Mutating a minibinder against a Bacillaceae aldo/keto reductase

The target is an aldo/keto reductase from Bacillaceae.

Target sequence: MSDFKGNEYVSKLTLGTAQLGSHYGIANKTGLPIRKERLKIIDYAINHGINSIDTSPSYGDSEILIGEYVKSQNKKKNTEIPSIITKIPSVCFNNFITSEERHQFVDKVVFNSLKRLNLTYLDNCLLHDPLDMIANQGEAVQYMLELKKRKIVKKIGVSVYEPEEVEAALSLGCLDIIQIPINVFDQRLIKKNLLRKLYEANIEIHGRSVFLQGLIFMSSNNLPKNMEGAKEFLESFRSLARKVKLDVMELALLYVRDLPELSKLIIGCETINQIKKTLILFMNLPPLEEAVIREIQDLFKYVPNEIIDPRKWS

Starting binder: MTKKERFSIYHQLSIASQRAYLRGNKAEAKAFLLKMMKRMKDDGASDEDAEIFMSQFLPSFLKKVLP

Co-folded model of the target and the binder:
Amino acid sequence: MSDFKGNEYVSKLTLGTAQLGSHYGIANKTGLPIRKERLKIIDYAINHGINSIDTSPSYGDSEILIGEYVKSQNKKKNTEIPSIITKIPSVCFNNFITSEERHQFVDKVVFNSLKRLNLTYLDNCLLHDPLDMIANQGEAVQYMLELKKRKIVKKIGVSVYEPEEVEAALSLGCLDIIQIPINVFDQRLIKKNLLRKLYEANIEIHGRSVFLQGLIFMSSNNLPKNMEGAKEFLESFRSLARKVKLDVMELALLYVRDLPELSKLIIGCETINQIKKTLILFMNLPPLEEAVIREIQDLFKYVPNEIIDPRKWS
Amino acid sequence: MTKKERFSIYHQLSIASQRAYLRGNKAEAKAFLLKMMKRMKDDGASDEDAEIFMSQFLPSFLKKVLP
Repeated sequence: MSDFKGNEYVSKLTLGTAQLGSHYGIANKTGLPIRKERLKIIDYAINHGINSIDTSPSYGDSEILIGEYVKSQNKKKNTEIPSIITKIPSVCFNNFITSEERHQFVDKVVFNSLKRLNLTYLDNCLLHDPLDMIANQGEAVQYMLELKKRKIVKKIGVSVYEPEEVEAALSLGCLDIIQIPINVFDQRLIKKNLLRKLYEANIEIHGRSVFLQGLIFMSSNNLPKNMEGAKEFLESFRSLARKVKLDVMELALLYVRDLPELSKLIIGCETINQIKKTLILFMNLPPLEEAVIREIQDLFKYVPNEIIDPRKWS
Repeated sequence: MTKKERFSIYHQLSIASQRAYLRGNKAEAKAFLLKMMKRMKDDGASDEDAEIFMSQFLPSFLKKVLP
């Protein structure tokens, strides 16, 4: 018998597909279709309570992979199709001169995503470049509102990195969704009270980068030279995990699970065993004590951007 | 260099400026704007032509980072 609160926690899970879209699946030596194994991961996740998938045109073949899954479920007449989150690449970075060029680009991206995903409309469509919130007098946002009115997309949003970008999103007053980085080391939005402000504005908050691309699991003794500054934070986090009798993965996941403002948590899973462990954890483990949450927030309040922002890791 | 290639350079400098501004770095935003203006003048634009480009393609709030 599942716990009612546990079902609520599991409903927050979203399968991330950035790692699933690579044709260079690093360990694939067999020549068997990598797609078949990745489809099994998607199928397992959806059949065990994960109800949404996060993707992008820029995540390799991930949209095609998801579309193949959708097509197979339609053949089986399965009515529980997962909610899909996809994205529009930067409009403003292109050297388009006219509104017509920019609108045609957005149209082409959206219809190509619909084709790859085997969908007739998008549930969730995000701007992948936060500058598109303001570039060209906010034109990209206005055009997405038109697509929403035409029911080509249901919800619109933006994927952001910096607190200032969150503030810009709040000032627009028309976004349904914001996707933000959030993990035990990244306290930028919490320390500025922006997570709460987003929640009070009824913006659906999607947390990404929960494991910080795996940095949270690295040995403090074998860090690359450019990441030596992370040593003390890794040691502090491991010490806290031992004190509360949780492993590193459990404490990292429970921290984000137990933030009430987050609507969705994007978790990249490379194996079915990782999905099983995440589901069991979300379903069965009790909430962290508030003192543990505060200790995480205090310990990692000032982790430098060079550590918490993977775009700066070179 | 074609007119399209020159526009591409000015546009990319404008985008870099706007991105720096969005992220709260007004000094960097100003530096990119000044670089864009200098490049336009090096390409033969008058001060008036540069102001027309800026009025057409830059958000008004970005002009506040200039002296």

All structures and binding outcomes here are computer predictions, and none is measured.

What does S55N+L58P do to the starting binder? The modelled interaction gets stronger. In helix 3, S55 has no steady partner, while N55 makes a backbone hydrogen bond to the target's Q137. The neighboring loop's P58 only grazes the target's I134 and Q137. Elsewhere, binder I52 settles against target I97 and binder Q56 bonds to target N136, backbone to backbone, though binder Q12 loses its hydrogen bonds. Proline may stiffen the loop and help seat helix 3. This mutant becomes the baseline.

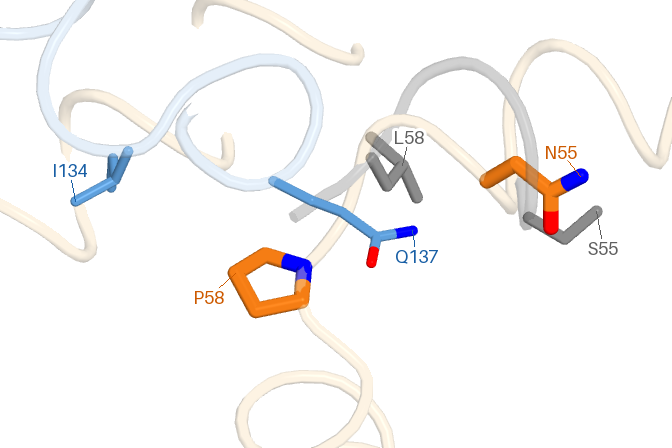
S55N+L58P near target I134 and Q137, with the old binder laid onto the new pose, old side chains in gray, new ones in orange and target residues in blue. Throughout, dashed lines are the polar contacts of just the one model drawn; the description keeps to bonds found in a majority of the models.

How does I15F+F53L fare? It scores far below the baseline. In helix 1, F15 keeps isoleucine's contacts with the target's C92 and L131 and adds A135, but binder H11 loses its hydrogen bonds to the backbone of target C92 and N94. The bulkier ring may displace the helix. Position 53 has no steady target contact either way.

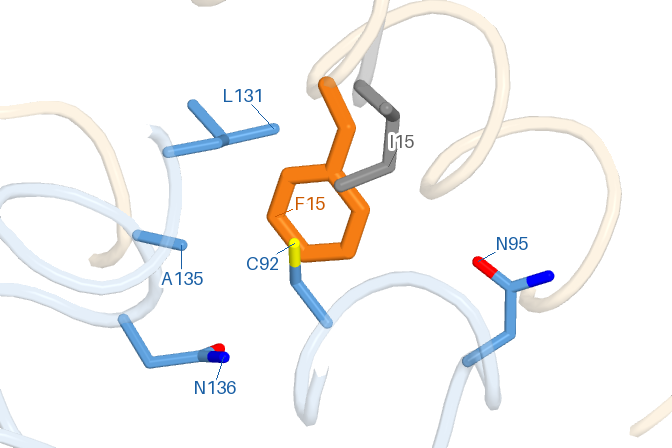
I15F among target C92, N95, L131, A135 and N136.

What about Q18S+Q56N? The predicted effect is strongly negative, and the model cannot place the binder reliably. In the baseline, Q18 of helix 1 brushes the target's L131 and I134 to N136, while Q56 bonds to target N136 through its backbone. Asparagine could make that same bond, so these contacts do not readily explain the drop.

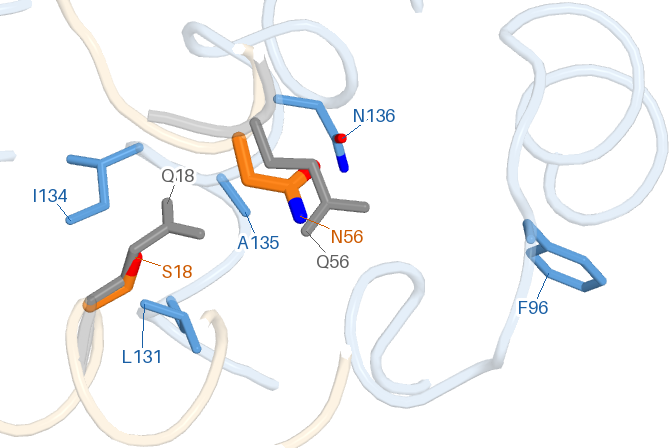
Q18S+Q56N near target F96, L131, I134, A135 and N136.

Can the binder take R19H+I52W? This mutant is a much poorer predicted binder, with no dependable pose. Binder R19 forms a salt bridge with target D129 and lies against L131; histidine, shorter and mostly neutral, is unlikely to do both. Tryptophan may also crowd the spot where binder I52 meets target I97.

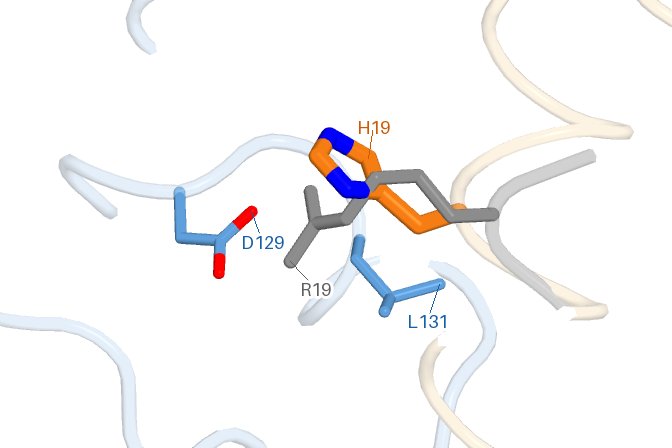
R19H beside target D129 and L131.

What happens with I15M+Q18W? The modelled interaction gets much weaker, and the binder's placement becomes uncertain. Both positions face the target's L131 in the baseline, I15 closely and Q18 lightly. A flexible methionine and a large tryptophan may fit this greasy patch poorly, though neither is tested alone.

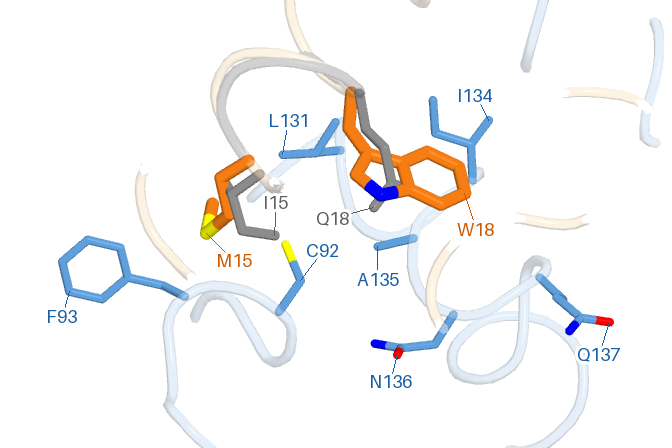
I15M+Q18W near target C92, F93, L131 and I134 to Q137.

How does L22N+R23K compare? It is far inferior by the score and yields no trustworthy pose. Binder L22, in helix 1, nestles among the target's P130, L131, I134 and E165, a largely hydrophobic site that should suit polar asparagine badly. Binder R23 sits near the like-charged target R311, and lysine keeps that charge.

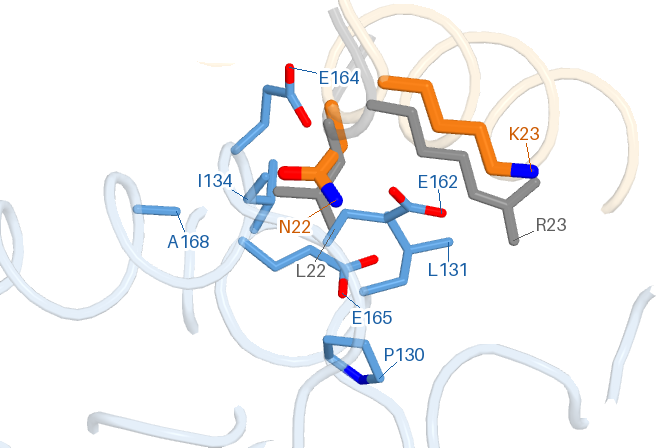
L22N+R23K near target P130, L131, I134, E162 and E165.

What comes of Q18R+F53I? Predicted binding falls sharply, with no convincing placement. Binder Q18 touches the target only lightly and F53 has no steady contact, so the interface offers little explanation. Arginine may be unwelcome near target L131 and I134, or F53 may support the binder's own fold.

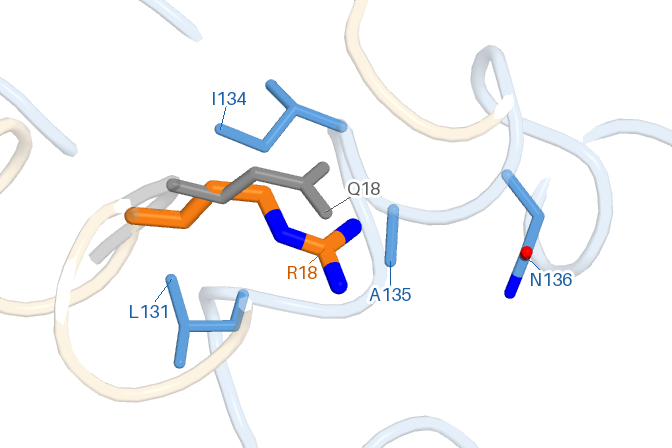
Q18R near target L131, I134, A135 and N136.

Where does S14G+I15V land? It scores far below the baseline. Valine, one carbon smaller, only skims the target's C92 and L131, where isoleucine fits snugly. Binder position 14 has no steady contact, but glycine may loosen helix 1. Binder Q12 regains hydrogen bonds to target F93 and N95, evidently without making up the difference.

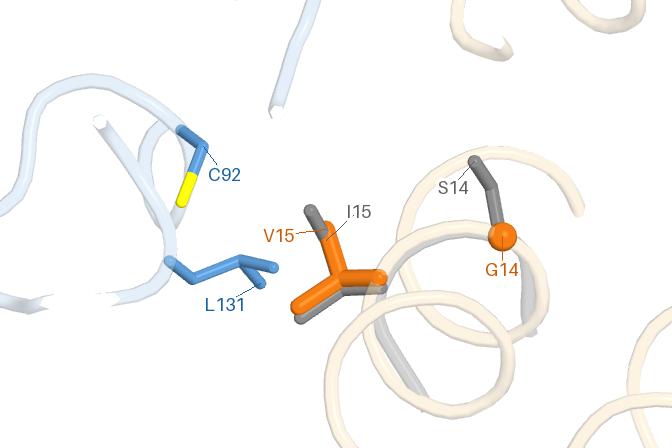
S14G+I15V near target C92 and L131.

What is the effect of F7Y+Q56R? The predicted effect is positive. In helix 1, Y7 rests on the target's I97 as phenylalanine does. R56 keeps the backbone bond to target N136 and adds a hydrogen bond to N95, plausibly thanks to its reach. Binder Q18 and Y21 now lean on target L131 and I134 respectively, and binder H11 trades its backbone partners, target C92 and N94, for F93. This mutant is the new baseline.

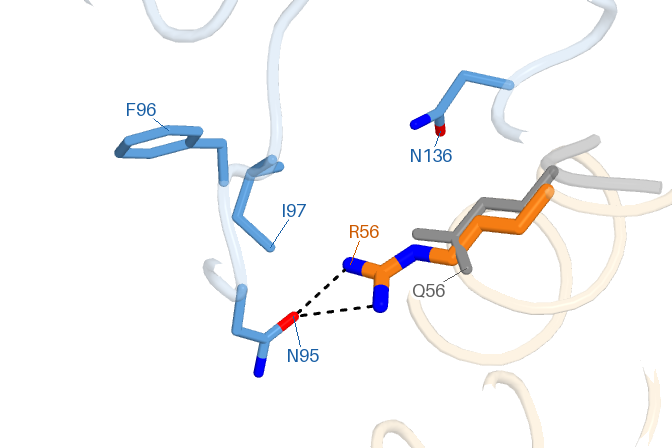
Q56R with target N95, F96, I97 and N136.

How does the binder respond to H11V+L22I? The modelled interaction weakens greatly, leaving no reliable pose. Binder H11 hydrogen-bonds to the backbone of target F93, which valine's side chain cannot do. I22 stays hydrophobic but branches closer to the helix, and may fit less well against target P130, L131 and I134. Either change could be responsible.

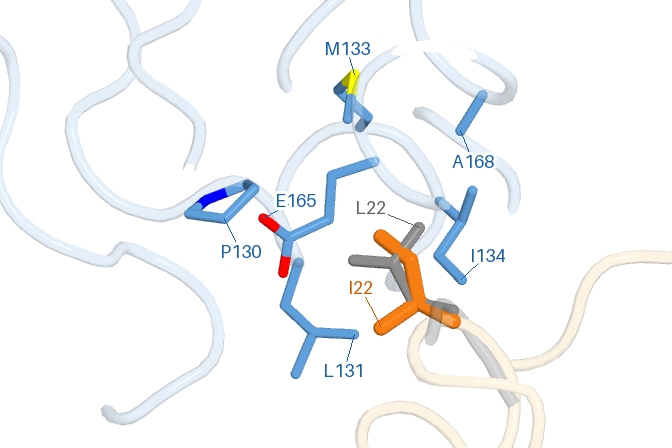
L22I among target P130, L131, M133, I134, E165 and A168.

What does R23K+F57Q bring? It is a poorer predicted binder. K23 is no longer close to the target's R311 and just grazes E164, while binder loop position 57 brushes target Q137 before and after. These contacts do not explain the decline. A pose survives with K23, however, which points toward L22N in the earlier pairing.

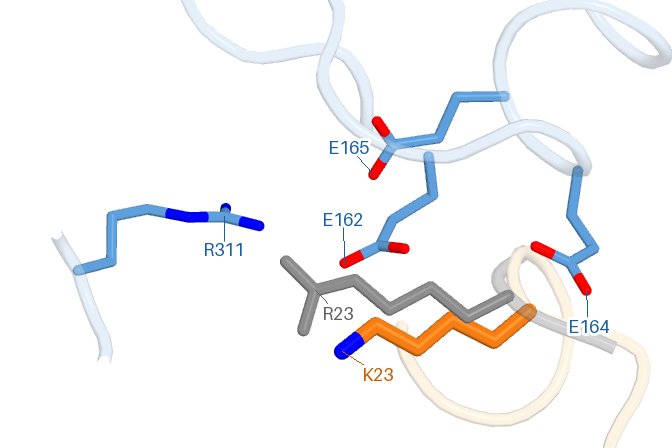
R23K near target E162, E164, E165 and R311.

And Y7R+P59L? This mutant is superior by the score. R7 still lies against the target's I97, presumably using its long hydrocarbon stem, and adds a backbone hydrogen bond to target N95. In helix 4, L59 touches target Q137 less than proline does, while binder P58 now presses on target I134. The gain cannot be assigned to one mutation, and both enter the baseline.

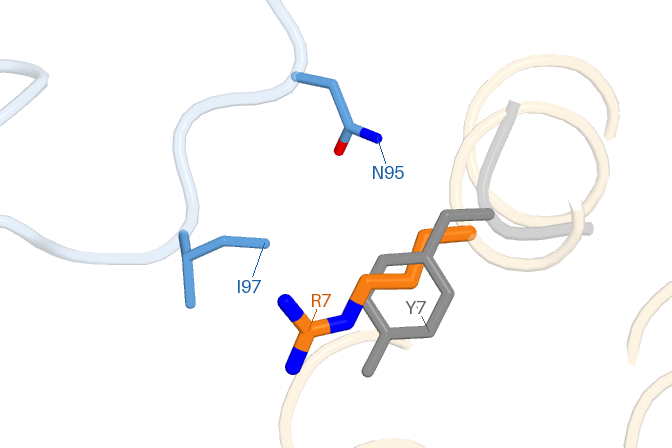
Y7R beside target N95 and I97.

What follows from L22N+G24V? The predicted effect is heavily negative, and the pose becomes unreliable. Asparagine again replaces the leucine that sits against target P130, L131 and I134, so lost hydrophobic contact is a likely cause. Binder G24 only brushes target E164, but valine could strain its loop.

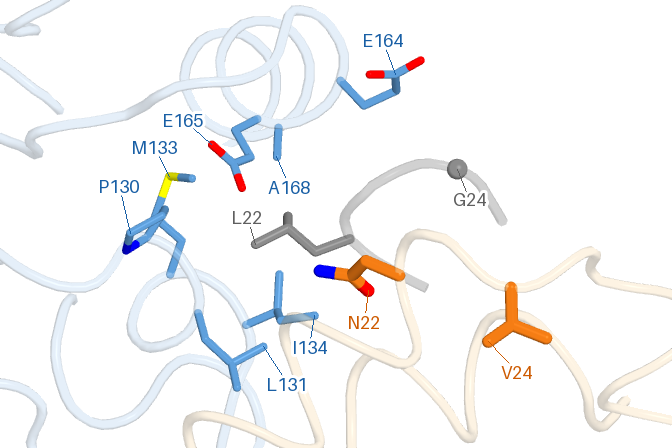
L22N+G24V laid onto the baseline's pose, near target P130, L131, I134, E164 and E165.

How does Y21F+R56K turn out? The modelled interaction gets weaker. In helix 1, F21 makes less contact with the target's I134 than tyrosine does. K56 keeps the backbone bond to target N136, but loses the hydrogen bonds that R56 makes in this baseline to target N95 and the F96 backbone, and it lies near the like-charged target R102. Some new hydrogen bonds from binder H11 and F57 apparently do not compensate.

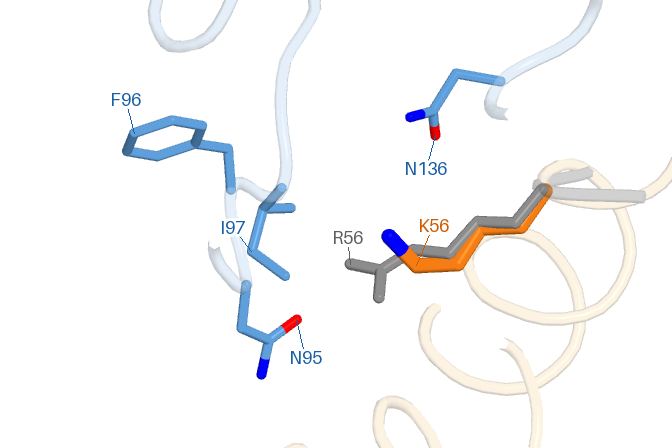
R56K near target N95, F96, I97 and N136.

The best design overall carries F7R+S55N+Q56R+L58P+P59L. It is a far better predicted binder than the start, with a confidently modelled interface.

Final binder: MTKKERRSIYHQLSIASQRAYLRGNKAEAKAFLLKMMKRMKDDGASDEDAEIFMNRFPLSFLKKVLP

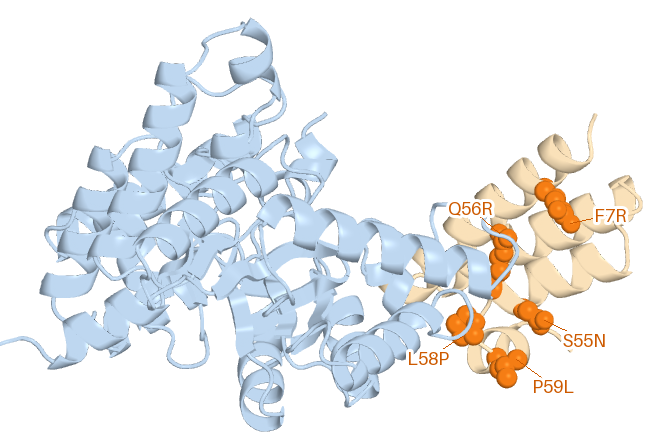
The final complex, with the target in pale blue, the binder in pale orange and side chains that differ from the start as orange spheres.

So what does this target want? Every mutant changes two positions, so single-residue lessons are inferences. The predictions favor well-fitted hydrophobic side chains on helix 1: I15 against target C92 and L131, L22 against P130, L131 and I134, and Y21 against I134. Around these, they favor keeping binder Q18 beside target L131, and binder R19 and R23 for salt bridges with target D129 and E165.

Along the target's loops, the predictions favor hydrogen bonding, often through backbone atoms: binder R7 with N95, H11 with F93, N55 with Q137, and R56 with N95, F96 and N136. Binder R7 and I52 also cover target I97, and binder P58 meets target I134.

The models argue against resizing binder I15, replacing Q18, making L22 polar or differently branched, giving up the bonding side chains of H11 and R19, or shortening R56. Even conservative swaps, such as isoleucine for leucine or lysine for arginine, appear in mutants predicted to bind less well.